The target, a bacterial PD(D/E)XK endonuclease domain-containing protein, posed a problem of mixed chemistry. Its site combined a strand with backbone groups available for hydrogen bonding, a spread of hydrophobic side chains, and nearby glutamates and arginines. Covering such a surface displaces water, which is favorable for the oily parts but costly for any polar group left without a partner.

The target sequence: MTAGSNISSATVEVAGRNWLTAQLLMRGFEVATPVVDRGVDLIVFKEVGEQGIRALPLQLKCSSGESFSLDRKYEGRGIPLAYVWNVTSAPVVFLMTYEEALVVLGAKATATNSWSAGGKYAVTRVGADLRQRLQPFEGRWDWLAERLAAQPESGAS

The starting design, an 85-residue minibinder: PPVYSEREKVNLFRAMLRARLERRGPLDPSTPLGVAQQAAMAAPDAPDPAAEVLRLLARHGLELEIRQYPDGVIEFNVVPARRSN

Here is the predicted structure of the unmutated complex.
Amino acid sequence: MTAGSNISSATVEVAGRNWLTAQLLMRGFEVATPVVDRGVDLIVFKEVGEQGIRALPLQLKCSSGESFSLDRKYEGRGIPLAYVWNVTSAPVVFLMTYEEALVVLGAKATATNSWSAGGKYAVTRVGADLRQRLQPFEGRWDWLAERLAAQPESGAS
Amino acid sequence: PPVYSEREKVNLFRAMLRARLERRGPLDPSTPLGVAQQAAMAAPDAPDPAAEVLRLLARHGLELEIRQYPDGVIEFNVVPARRSN
Repeated sequence: MTAGSNISSATVEVAGRNWLTAQLLMRGFEVATPVVDRGVDLIVFKEVGEQGIRALPLQLKCSSGESFSLDRKYEGRGIPLAYVWNVTSAPVVFLMTYEEALVVLGAKATATNSWSAGGKYAVTRVGADLRQRLQPFEGRWDWLAERLAAQPESGAS
Repeated sequence: PPVYSEREKVNLFRAMLRARLERRGPLDPSTPLGVAQQAAMAAPDAPDPAAEVLRLLARHGLELEIRQYPDGVIEFNVVPARRSN
């Protein structure tokens, strides 16, 4: 048991956001924080071509440990998630779409009353099985870069 | 259905312009968007820099096209202004 883990959840949230922002900036992404929309915690963006910006709004969840949670109210919103673990030690990030997070959550969790009736599922200490399911989503910087790269038009008209 | 209204997309644009300016300065000044942003920064007391950028684009026959994709990506592109008539 690690002594001295009395850092507030608010401090963990700020630290995790700052860490992720630094990771994104060092990789050539830009980062903004929206003022008004509660479903979006970060906007990752890049200038593309001569005349545009591509942006991907993200939901952010930070933990001093290894947690995983999903809120059903964001289903269908098109907002991918970033989960930052171990904020106070050696942080890592998992990047995934909401639909990918549903698959990671799994049928067992979505059958619970907390999900079906309460609309939420949360694990504050991720076990080995869930950790393994999350592994493909760790550090998906290439996935992010491809979404923000200039895209060919959807074909010539 | 779309996640963001047109007003919400403008709010995202405003946030991005502010963040870019605070961290790295204005957008690329060789582009119409970057030129408009720099001009908006020089305007005295513009109450909303993002709105001023949009006004400056319109003055030059341009507009900001904001497109949302199913995967969550939003594109903000400067395009020639559509004729309304």

All structures and changes in binding described here were computed, and none was confirmed by measurement.

The binder's first helix lay across target P34, I43 and F45, while its second strand paired with the backbone of target Q51, I53 and A55. A script chose edits and applied them to the reference, meaning the best design so far, initially the starting one. Residues below belong to the binder unless marked as the target's.

## Design 1: I74V and N77F

I74 shared a backbone hydrogen bond with target A55 and rested on target P57, while N77 only grazed target Q51 and G52. The sequence containing I74V and N77F was predicted to bind about as tightly as the reference, and was set aside. The smaller valine kept both contacts, and the phenylalanine ring found little to touch.

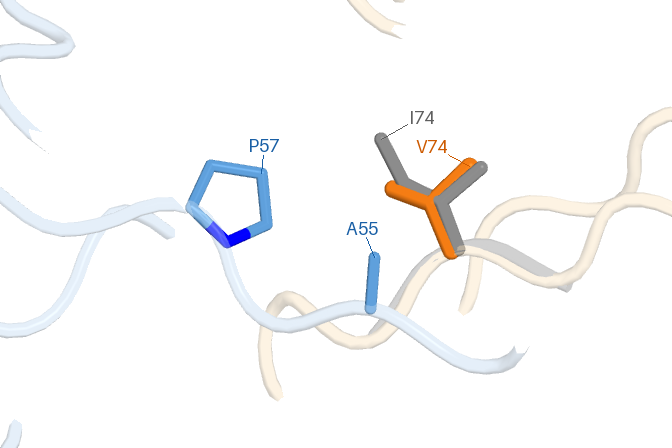
I74V near target A55 and P57, with the old side chain gray, the new one orange and target residues blue. Here and below, any dashes link polar atoms that lie close in one sampled model; the text goes by what most predictions agree on, which may be fewer bonds.

## Design 2: F76W and N77Y

F76 met target I53 through both packing and a backbone hydrogen bond, next to the lightly engaged N77. What F76W and N77Y did was reduce predicted binding, so both were dropped. W76 kept the old contacts and Y77 leaned on target Q51, but Y4 lost target P57 and M16 lost target A55. The added bulk may have shifted the binder's seating.

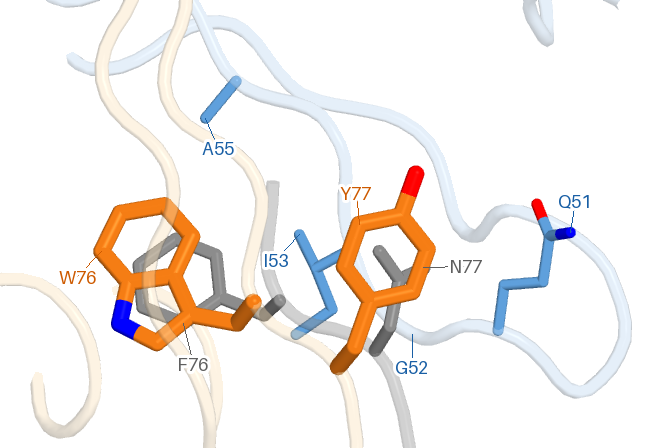
F76W and N77Y beside target Q51, G52, I53 and A55.

## Design 3: A15W and V78T

A15, in the first helix, touched target P34, and V78 paired with and packed against target Q51. With A15W and V78T, the complex was expected to form about as readily, leaving the reference in place. W15 also reached target V35, to no evident net benefit. T78 retained valine's contacts, plausibly because the two have similar branched shapes.

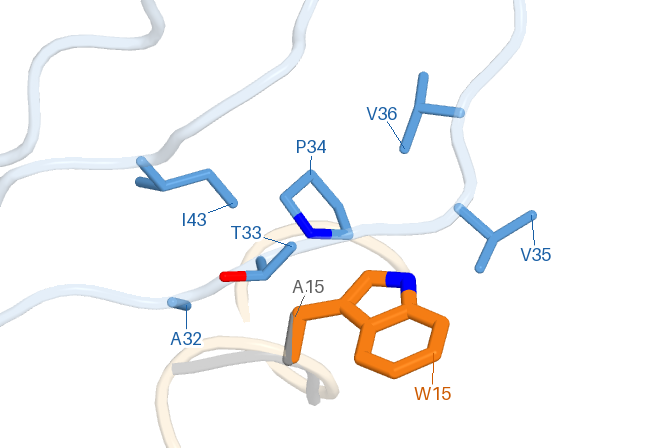
A15W with target P34, V35 and their neighbors.

## Design 4: V3T and Y4F

In the N-terminal loop, V3 lay against target R77, and Y4 against target V40 and P57. The sequence containing V3T and Y4F bound more tightly in the prediction and became the reference.

T3 hydrogen-bonded to the backbone of target R77 and added packing on target I79. F4 kept tyrosine's partners and gained target V36, R38 and I79. Adding a hydroxyl where it had a partner, and removing one from a largely hydrophobic patch, could each have helped, but the edits were not tested separately.

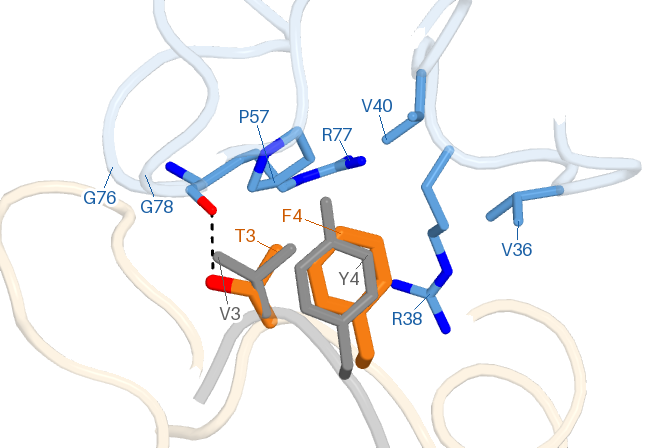
V3T and Y4F among target V36, R38, V40, P57 and R77.

## Design 5: I74V and N77F

This pair returned with T3 and F4 in place. I74 still met target A55 and P57, and N77 still skimmed target Q51 and G52. Basically, the edits left modelled binding as it was, and they were not kept. Contacts at both positions were again unchanged.

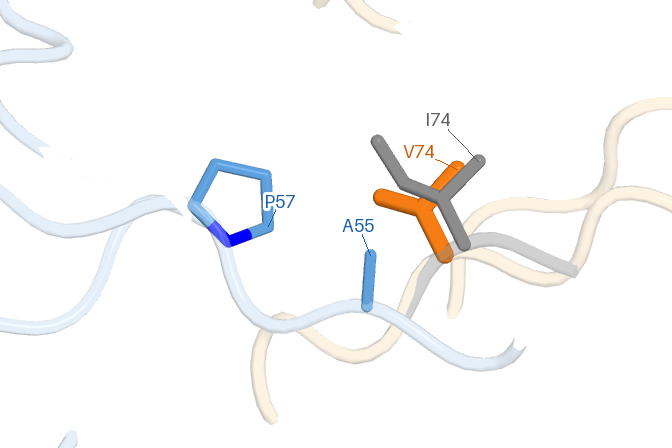
I74V beside target A55 and P57.

## Design 6: A15S and E75I

A15 sat on target P34, while E75 lay along target R54 and formed a salt bridge with it. After A15S and E75I, the complex was predicted to form about as readily, and the reference stood. Both new residues preserved the packing, although the salt bridge was gone. That charge pair seemed dispensable, at least with a hydrophobic side chain against the arginine.

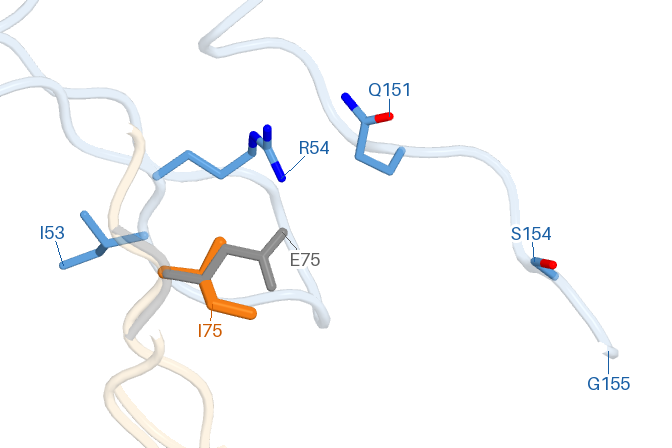
E75I near target I53, R54 and Q151.

## Design 7: G72I and E75Y

G72, at the start of the pairing strand, made only glancing contact with target A55, L56, P57 and G78, and E75 engaged target R54. The sequence containing G72I and E75Y was predicted to bind far more loosely and was discarded.

Yet I72 packed against target L56, G78, P80 and W143, and Y75 touched target R54 and P152 and hydrogen-bonded to the backbone of target A150. These gains did not explain the result. Glycine may have allowed a backbone shape or close approach that isoleucine strained, though tyrosine could share the blame.

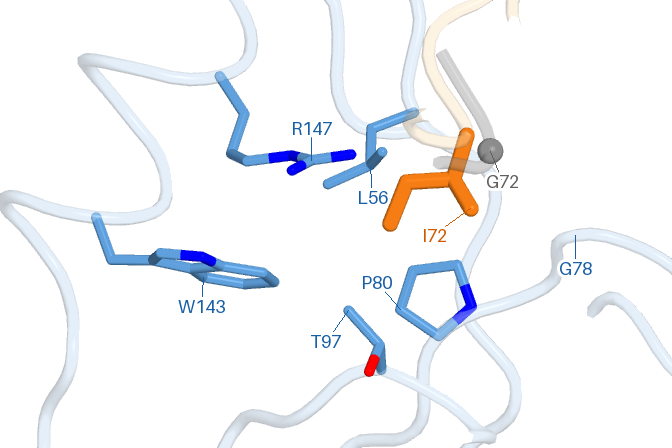
G72I among target L56, G78, P80 and W143.

## Design 8: A15Q and R18D

A15 contacted target P34, while R18, a helical turn away, had no lasting partner on the target. What A15Q and R18D did was lower computed binding, so neither was retained. Q15 still touched target P34 and D18 remained unengaged, leaving no clear cause at the interface. Aspartate's poor fit to helices was one possibility.

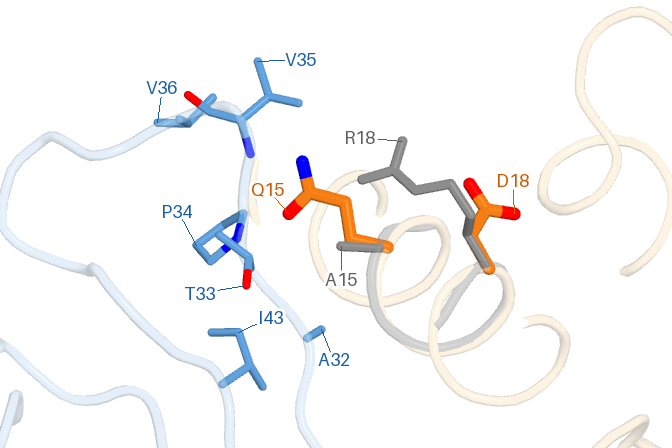
A15Q and R18D with target A32 through V36 and I43.

## Design 9: E8N and V73S

In the reference, E8 packed against target V36 and R38 and formed a salt bridge with the latter, while V73 rested on target R147. With E8N and V73S, the complex was expected to form less readily, and the pair was rejected. N8 merely brushed target D37, and S73 traded its packing for a hydrogen bond to target R54. That bond probably could not repay the lost charge pair and nonpolar contact.

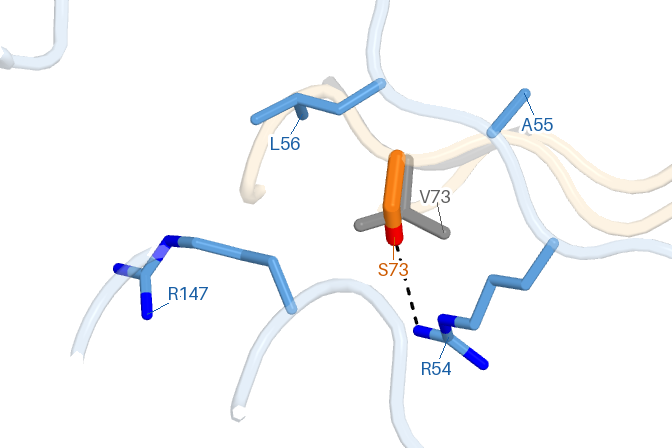
V73S near target R54, A55, L56 and R147.

## Design 10: R20S and E75D

From the first helix, R20 formed salt bridges with target E30 and E47 and lay on target F45. E75 paired with target R54. The sequence carrying R20S and E75D bound more loosely in the model and went no further. S20 lost all of arginine's contacts, while D75 kept its salt bridge without the packing. Shorter reach at either position was a likely cause.

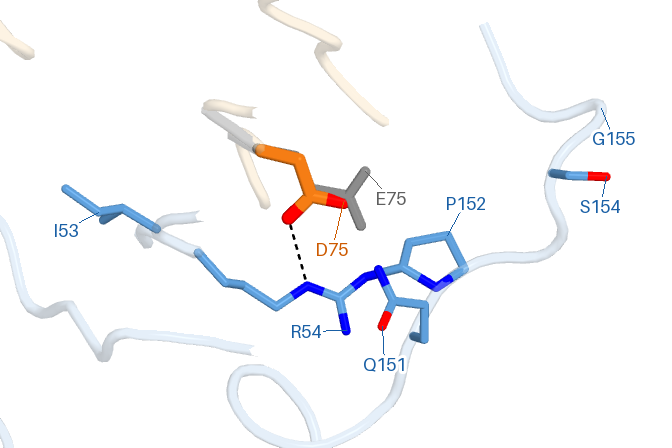
E75D beside target I53, R54 and P152.

## Design 11: F4W and R23E

F4 nestled among target V36, R38, V40, P57 and I79. R23 touched target L25 and hydrogen-bonded to the backbone of target V31. The effect of F4W and R23E was to reduce predicted binding, so the reference held.

W4 lost target V36 and I79. E23 kept the hydrogen bond but left target L25 and sat against the negatively charged target E30. An oversized ring, charge repulsion or both could have been responsible.

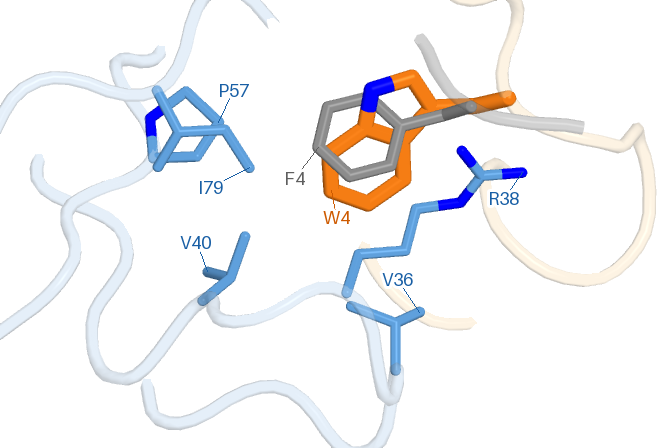
F4W among target V36, R38, V40, P57 and I79.

## Design 12: N77H and A81K

N77 scarcely reached target Q51 and G52, and A81, in the tail, had no consistent contact. Given N77H and A81K, the modelled complex formed about as readily, and the edits were left behind. H77 settled against target Q51 while K81 stayed free, suggesting that extra packing here mattered little.

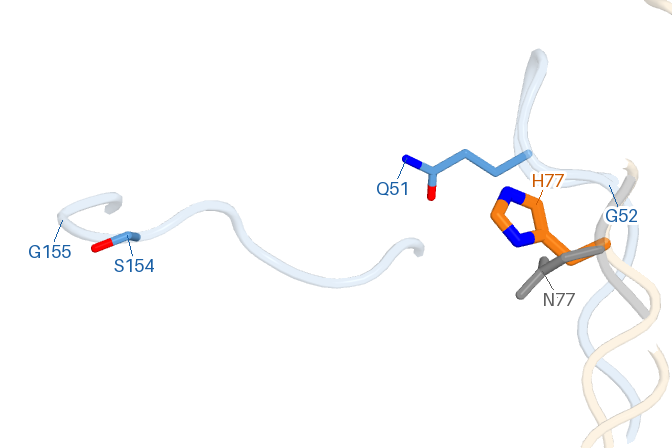
N77H near target Q51, G52, S154 and G155.

## Design 13: T31N and E65S

Loop residue T31 leaned on target E50, while E65, in the first strand, had no stable target partner. The sequence containing T31N and E65S had essentially unchanged predicted affinity and was not adopted. N31 replaced the packing with hydrogen bonds to target E47 and the backbone of target G52, and S65 made no contact. The new bonds may only have replaced ones with water.

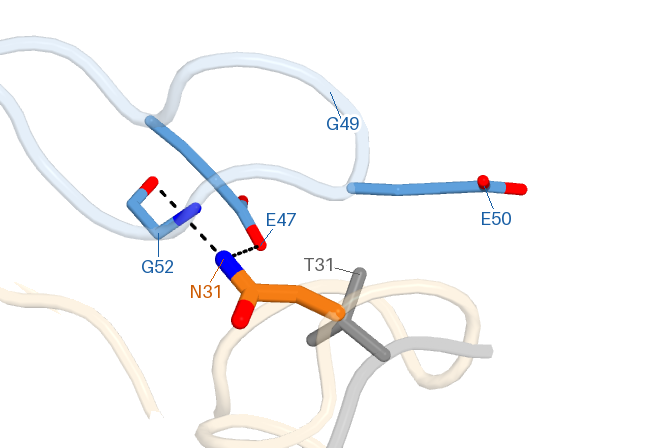
T31N beside target E47, G49, E50 and G52.

## Design 14: E8K and E75R

E8 and E75 formed salt bridges with target R38 and R54, respectively. What the charge reversals E8K and E75R did was weaken predicted binding, and they were dropped. K8 hardly reached target D37 and R38, and R75 put a positive charge beside target R54. Losing both bridges while adding repulsion was the likely cost.

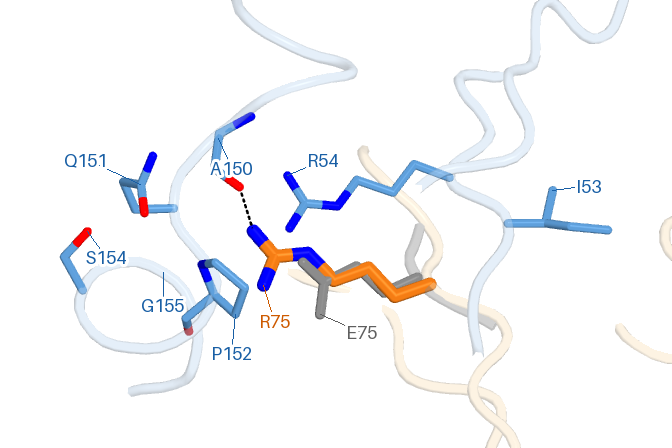
E75R near target R54, Q151 and P152.

## Design 15: L27A and R67E

L27, in the loop after the first helix, packed against target E47, while R67, in the first strand, had no persistent contact. After L27A and R67E, the complex was predicted to form far less readily, and the reference stayed.

Neither new residue engaged the target. Farther off, F4 lost target V40 and P57, and M16 lost target I43. Such remote losses suggested a change in the binder's fold or placement, which either edit might have caused.

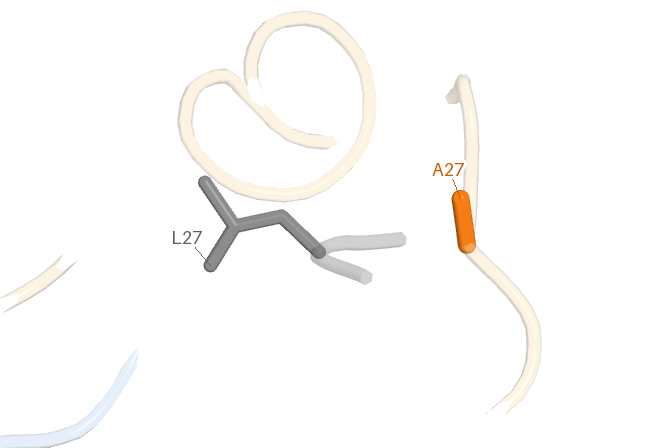
L27A with the old binder laid onto the new pose, and no target residue close enough to draw.

## Design 16: R14M and I74V

R14, in the first helix, had no regular target contact, and I74 met target A55 and P57. The sequence containing R14M and I74V was predicted to bind more tightly and became the reference.

M14 stayed off the target and V74 kept the same partners. Elsewhere, R24 gained a salt bridge with target E47 and V73 reached target R54, while some packing on target V36 and R38 disappeared. I74V had twice been neutral alongside N77F, which hinted at an indirect role for M14, but neither edit was isolated and the contacts gave no clear explanation.

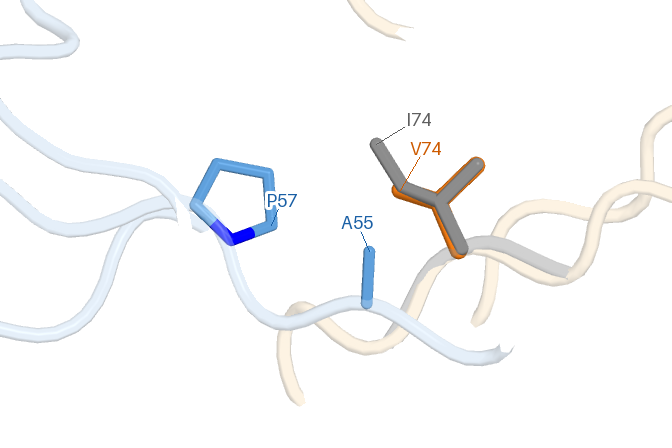
I74V next to target A55 and P57.

## What this target wants

Design 16 was the best overall. It carried V3T, Y4F, R14M and I74V, and was predicted to bind far better than the start, with a confidently modelled interface.

Its sequence: PPTFSEREKVNLFMAMLRARLERRGPLDPSTPLGVAQQAAMAAPDAPDPAAEVLRLLARHGLELEIRQYPDGVVEFNVVPARRSN

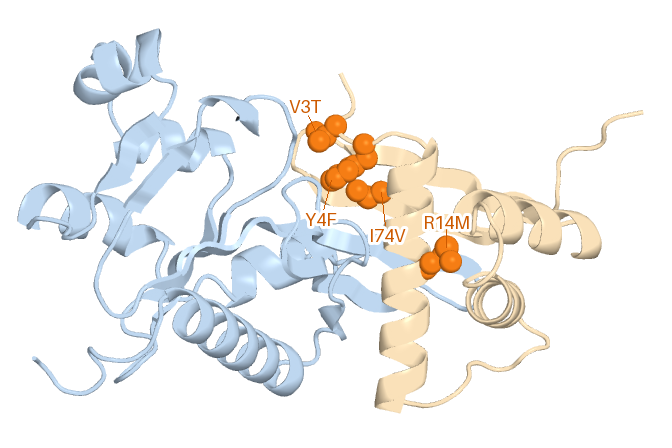
The final complex, with the target pale blue, the binder pale orange and side chains that differ from the start as orange spheres.

The predictions favored a strand whose backbone at positions 74, 76 and 78 paired with target A55, I53 and Q51. Beside it, hydrophobic L12, F13 and M16 together covered target I43, F45 and I53. In the N-terminal loop, the preferred combination was a small hydrogen-bonding threonine at 3 and a phenylalanine at 4, against target V40, P57 and I79.

Around this core, the favored design matched charges: R20 and R24 faced the acidic patch of target E30 and E47, while E8, D71 and E75 met target R38, R147 and R54. Position 75 also tolerated isoleucine.

Because edits came in pairs, the warnings are tentative. The predictions went against designs that put like charges together, shortened the side chains at 8, 20, 27 or 73, added bulk at G72, or placed tryptophan at 4 or 76. They also disfavored both designs that swapped a noncontacting arginine, at 18 or 67, for an acid, so even positions off the interface deserve care.